Side-chain changes in a minibinder against a DUF538 family protein

A loop tryptophan, set between a leucine and a pair of prolines, is the most distinctive residue of this site on a DUF538 family protein from flowering plants (Magnoliopsida). Nearby lie a second nonpolar loop and strands bearing several lysines.

Target sequence: MKMATALLEEFGLPLGLLPLAEVIEVGFVRATGYMWITQRKKVEHRFKMVSKQVSYDAEITGYVKAKCIKKLKGVKAKELMLWPPVNEITVDHPPTGKIHFKSLAGVTKTFPVEAFAAGQ

Starting binder sequence: MKIKAKKIKEDFWAINLIDDNGEKYEIEAFLDDNDDNNERYILAYKLDGNEAAGFPYAAKLDEPLTEDYVKEKAIEAYKKLN

Backbone model:
Amino acid sequence: MKMATALLEEFGLPLGLLPLAEVIEVGFVRATGYMWITQRKKVEHRFKMVSKQVSYDAEITGYVKAKCIKKLKGVKAKELMLWPPVNEITVDHPPTGKIHFKSLAGVTKTFPVEAFAAGQ
Amino acid sequence: MKIKAKKIKEDFWAINLIDDNGEKYEIEAFLDDNDDNNERYILAYKLDGNEAAGFPYAAKLDEPLTEDYVKEKAIEAYKKLN
């Protein structure tokens, strides 16, 4: 848990982006940016500012870079009654106040970055 | 009308559609297996630039995903969006 939050902070990502419950393991390979997180069970979280539900699997992987996570696995964002997987999350640089969620098919949805701040 | 379908992985297709007016659409045809749902769906968005715009369209798919089938269903979804 502390390591996951520290990783988000280091790479300029919102601290509430990964609202995980009971984290068992967090790993990070600095040379490649590869990250994995294991938690006890799947978590579903609703980001109230944007009324978006996001599910976080027991195992989450991705590649962390400055202000982005690429090749993300284990995260899905609800659309209607469906759960298309999220492939990439990017915060604009230079800052615009916007964060982008890109689906595995390439569909981009844009939200205010504060919707994912700690405690949201 | 121009339609290009790409298989991203088993049971997951991305379909790009450009209509005669140059308007762009991004469509996903995939097996939704989150929770206990285990059905195939099409999910279609009109694009504004590179981003989804407006309310999406979704419908259940009753057949295995093939290039021809997902293209057919993408056209149907496009018509529902318009």
């Amino acid at each position: 848990m502390k390591m996951a939050t520290a990783l988000l902070e280091e790479f300029g990502l919102p601290l509430g982006l990964l609202p995980l419950a009971e984290v068992i393991e967090v790993g990070f390979v600095r040379a490649t940016g590869y990250m994995w997180i294991t938690q006890r069970k799947k978590v579903e979280h609703r980001f109230k500012m944007v009324s978006k539900q996001v599910s976080y699997d027991a195992e989450i992987t991705g590649y962390v870079k400055a202000k982005c996570i690429k090749k993300l696995k284990g995260v899905k964002a609800k659309e209607l009654m469906l759960w298309p997987p999220v492939n990439e999350i990017t915060v604009d640089h230079p800052p615009t106040g916007k964060i982008h969620f890109k689906s595995l098919a390439g569909v981009t949805k844009t939200f205010p970055v504060e919707a994912f701040a700690a405690g949201q | 009308m121009k339609i290009k379908a790409k298989k991203i992985k088993e049971d997951f297709w991305a379909i790009n559609l450009i209509d005669d007016n140059g308007e762009k659409y991004e469509i996903e045809a995939f097996l939704d297996d989150n929770d206990d749902n285990n059905e195939r769906y099409i999910l279609a968005y009109k694009l504004d630039g590179n981003e989804a715009a407006g309310f999406p369209y979704a419908a259940k798919l009753d057949e295995p995903l093939t290039e021809d089938y997902v293209k057919e269903k993408a056209i149907e979804a496009y018509k529902k969006l318009n």

The 82-residue binder meets target loop residues L80 to P85, L104 and A105 largely with its strands, while its own loops reach toward target K42, K76 and T108. All structures and binding effects described here are predicted by computation, and none is measured in a laboratory. Every change is made in the binder and judged against the current lead, initially the starting design.

1. D35→Q + Y41→M lowers predicted affinity. In its loop, binder D35 forms a salt bridge with target K42 but lies near the like-charged E44, whereas glutamine only grazes both. Methionine keeps the contact that strand residue Y41 makes with target L82. The lost charge pair may be the cost, although the two changes are not separated.

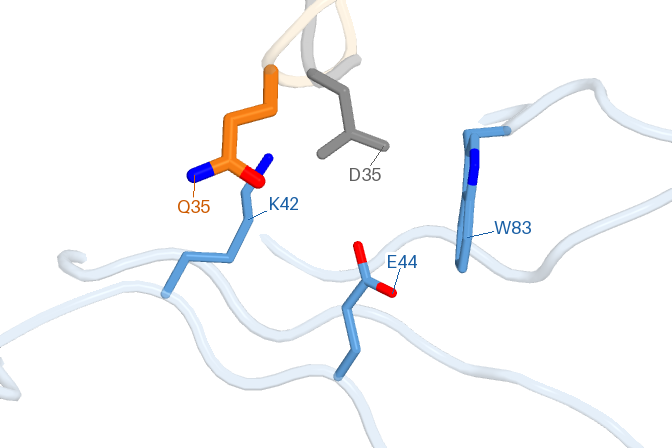
D35→Q near target K42, E44 and W83, with the old side chain gray, the new one orange and target residues blue. Here and below, any dashes link polar atoms that lie close in one sampled model; the text goes by what most predictions agree on, which may be fewer bonds.

2. With E28→K + Y45→F, predicted affinity is much lower. In the current lead these strand residues hydrogen-bond to target S103 and E79, respectively, and both touch V107. The variant cannot be placed reliably on the target, so the charge reversal, the missing hydroxyl or both could be responsible.

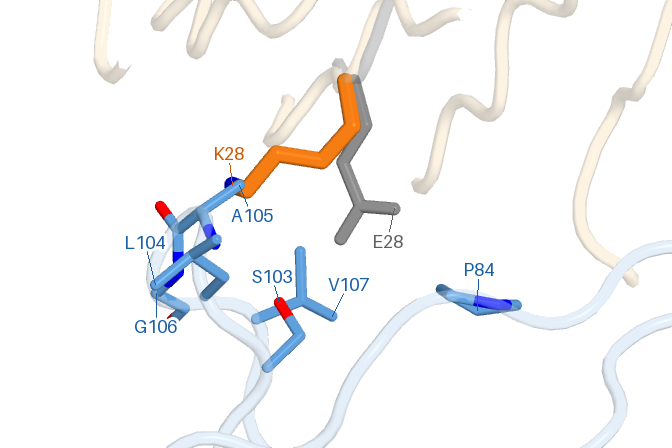
E28→K, overlaid on the earlier pose, with target P84 and S103 to V107.

3. Y45→K alone sharply lowers predicted affinity. Lysine could in principle pair with target E79, but no dependable binding mode emerges. A flexible, charged chain is probably a poor substitute for a ring that lies against both E79 and the nonpolar V107.

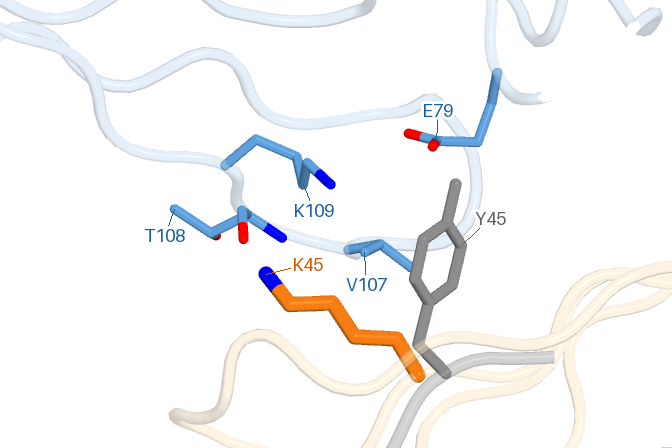
Y45→K, overlaid on the earlier pose, with target E79, V107, T108 and K109.

4. Y41→F + Y45→K also gives much lower predicted affinity, and the binder's placement is uncertain. Phenylalanine retains a ring at the position facing target L82 but does not rescue the design. The lysine, already damaging alone, is enough to account for the loss.

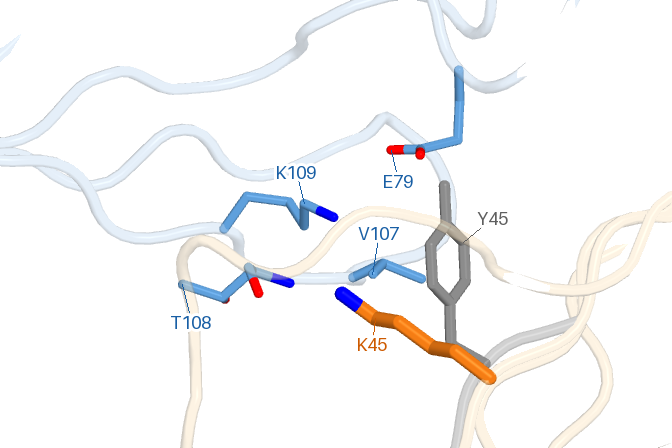
Y45→K from the paired change, superimposed on the earlier pose beside target E79 and V107 to K109.

5. Predicted affinity falls with F12→G + F55→I. Strand residue F12 covers target P85, L104 and A105, while glycine scarcely reaches L104. In a binder loop, isoleucine loses the contact of F55 with target L80. Both changes remove nonpolar packing, and either may contribute.

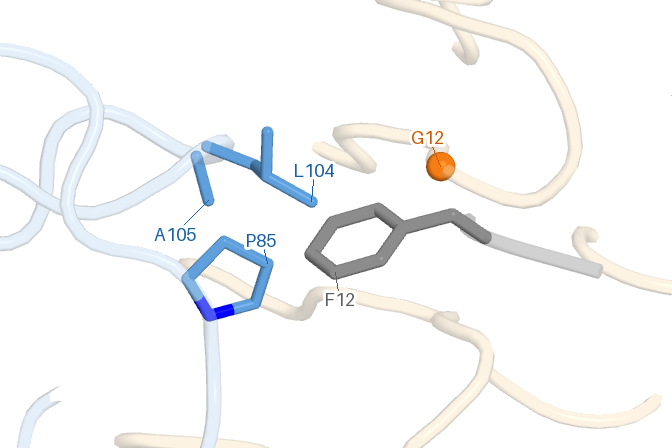
F12→G beside target P85, L104 and A105.

6. N34→Q + N50→D raises predicted affinity, and this design becomes the current lead. Loop residue 34 still rests against target W83, but the longer amide now hydrogen-bonds to K42, S55 and K76. Binder position 50, in another loop, only brushes target T108 before and after. The contacts point to glutamine, though neither change is tested alone.

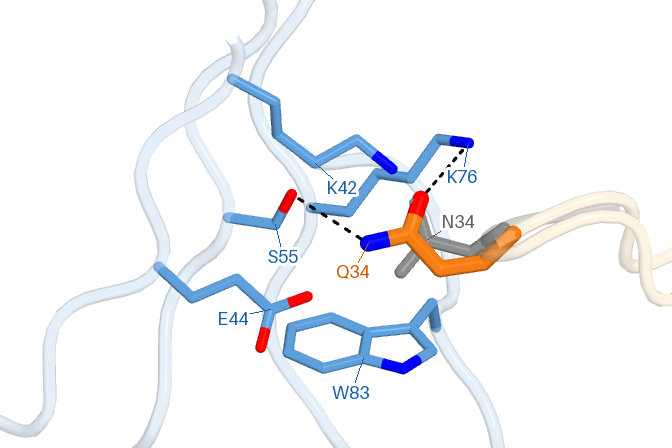
N34→Q among target K42, E44, S55, K76 and W83.

7. Q34→D + D48→A leaves predicted affinity far lower. Aspartate keeps the contact with target W83 and forms salt bridges with K42 and K76, but loses the bond to S55 and approaches the target's acidic D57. A neutral amide may suit this mixed-charge patch better. Binder loop position 48 makes no lasting contact in either form, although an indirect effect remains possible.

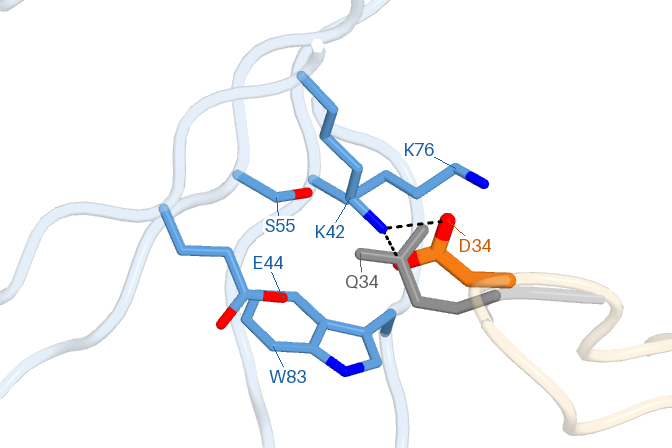
Q34→D with target K42, E44, S55, K76 and W83.

8. P56→L brings a large drop in predicted affinity. The loop proline sits against target E79 and L80, and the leucine variant has no trustworthy modelled arrangement. Since leucine is also nonpolar, proline's compact shape or its restraint of the backbone is probably what matters.

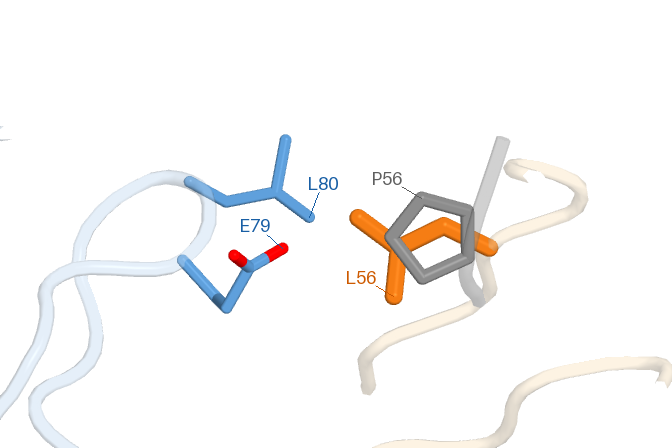
P56→L, overlaid on the earlier pose, beside target E79 and L80.

9. For E26→Y + D32→P, predicted affinity is much lower. On one binder strand, E26 touches target V107 and D32 hydrogen-bonds to the backbone of W83. Proline cannot supply that side-chain bond and may distort the strand, while tyrosine adds bulk. Without a reliable complex, the cause stays unresolved.

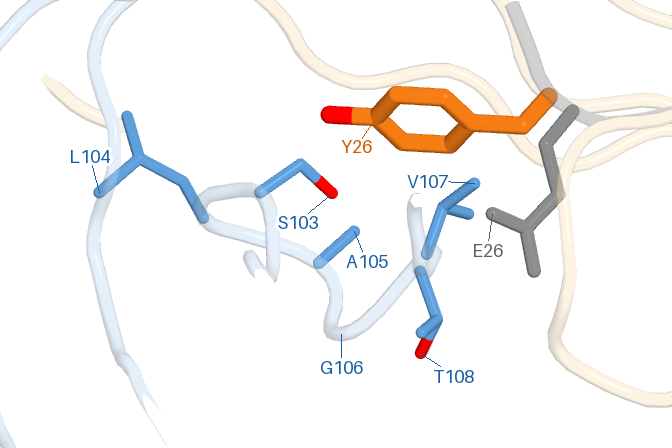
E26→Y, superimposed on the earlier pose, with target S103 to T108.

10. D50→T + F55→Y leaves predicted affinity essentially unchanged, and neither change is kept. Tyrosine meets target L80 as phenylalanine does, and threonine only skims G106 and T108. Either aromatic ring seems acceptable at binder position 55. The hydrogen bond from binder Y45 to target E79 disappears without evident net cost.

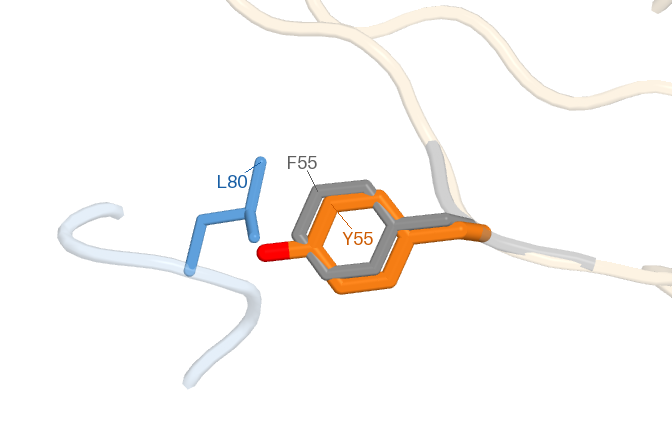
F55→Y beside target L80.

11. With I42→V, predicted affinity is much higher, and the design becomes the current lead. This strand position goes from no persistent target contact to a marginal one with L82. Elsewhere, binder E26, F30 and Q34 gain packing against target A105, W83 and K42, respectively, while binder E28 loses contact with V107. The smaller side chain may let the sheet settle differently, since its own contacts do not explain the gain.

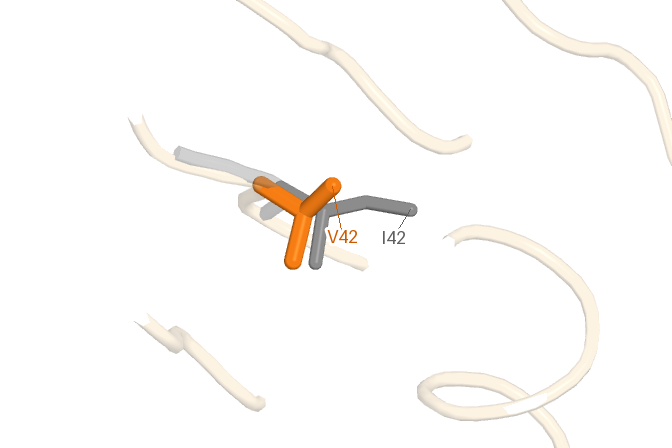
I42→V, with no target residue near enough to be drawn.

12. Y45→F + K60→Q greatly lowers predicted affinity and leaves the binding mode undefined. Binder Y45 lies against target E79 and V107, whereas K60, on the next strand, has no sustained contact. That makes position 45 the likelier cause, though this pair cannot establish it.

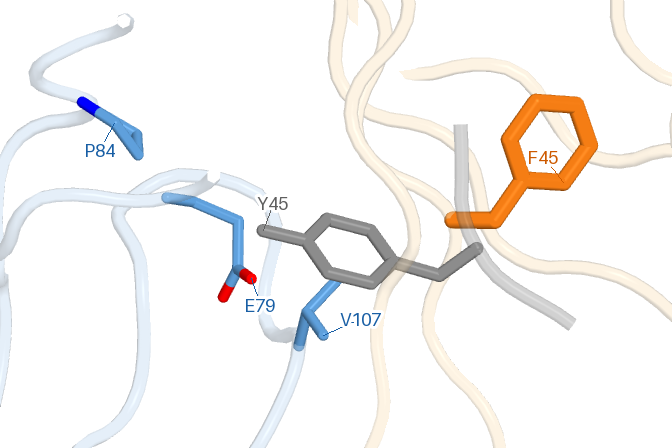
Y45→F from the paired change, overlaid on the earlier pose with target E79, P84 and V107.

13. Y45→F by itself makes predicted affinity far lower, again without a dependable placement. Removing the hydroxyl is therefore sufficient. The contacts do not explain why, because Y45 in the current lead touches target E79 and V107 without the hydrogen bond seen at the start.

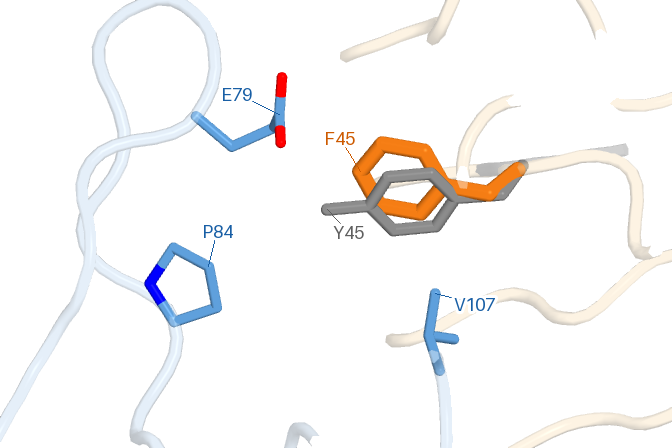
Y45→F, superimposed on the earlier pose beside target E79, P84 and V107.

14. Predicted affinity is lower after Q34→Y. The ring presses against target K42, E44, S55 and W83 and retains a hydrogen bond to E44, but glutamine's bonds to K42, S55 and K76 are gone. Extra packing apparently does not replace this polar network.

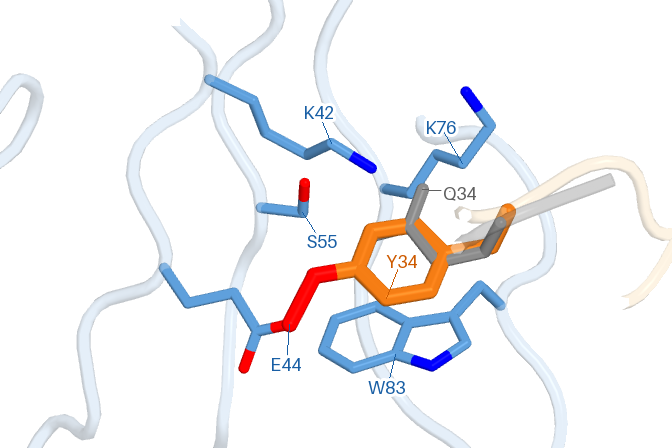
Q34→Y among target K42, E44, S55, K76 and W83.

15. I3→V makes no appreciable difference to predicted affinity and is not carried forward. Neither side chain on this first strand steadily engages the target, consistent with a conservative change outside the interface.

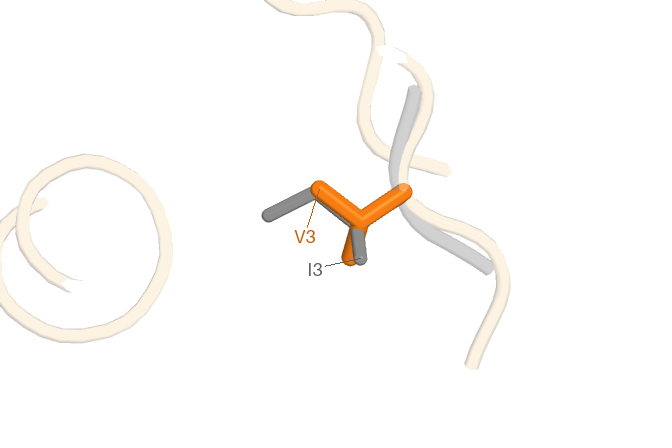
I3→V, with no target residue close enough to appear.

16. F12→L results in much lower predicted affinity. Leucine keeps the contact with target L104 but gives up P85 and A105, and binder K9, E26 and F30 also lose some packing. As the glycine design also suggests, a broad ring seems necessary to span the two target loops.

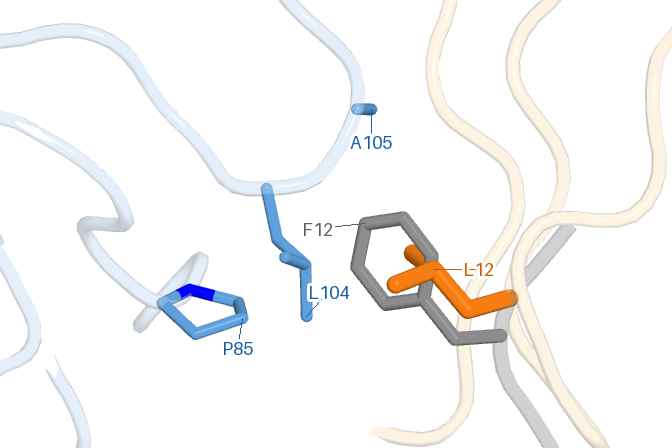
F12→L beside target P85, L104 and A105.

The best design overall is design 11, which carries N34→Q + I42→V + N50→D. Its predicted affinity is much higher than that of the start, and its interface is modelled with confidence.

Final binder sequence: MKIKAKKIKEDFWAINLIDDNGEKYEIEAFLDDQDDNNERYVLAYKLDGDEAAGFPYAAKLDEPLTEDYVKEKAIEAYKKLN

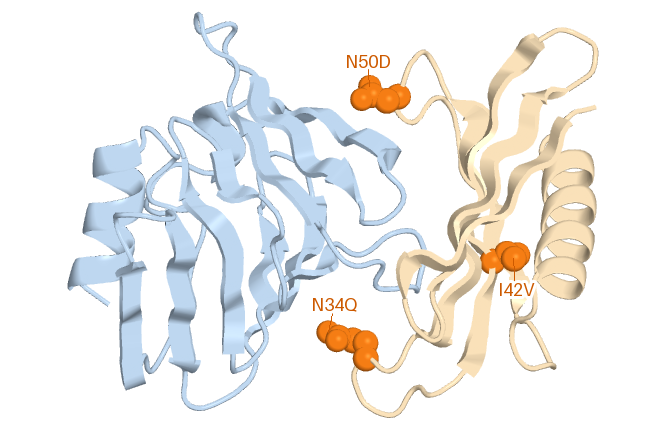
The whole final complex, with the target pale blue, the binder pale orange and the side chains from N34→Q + I42→V + N50→D as orange spheres.

Against this target, the predictions favor a binder with phenylalanine at 12 across target P85, L104 and A105, tyrosine at 45 against E79 and V107, and proline at 56 with an aromatic residue at 55 beside L80. They favor glutamine at 34, which lies on target W83 while hydrogen-bonding to the mixed-charge patch next to it, and valine over isoleucine at 42, probably for indirect reasons.

The best model also retains binder F30 against target L82 to P84, hydrogen bonds from E28 to target S103 and from D32 to the W83 backbone, and a salt bridge from D33 to target K76. Binder D50 bonds to target K102 and T108, but none of these supporting positions is tested alone. The predictions argue against shrinking residue 12, replacing Y45 even with phenylalanine, exchanging P56 for leucine, or trading the amide at 34 for a bulky ring or, less certainly, an acid.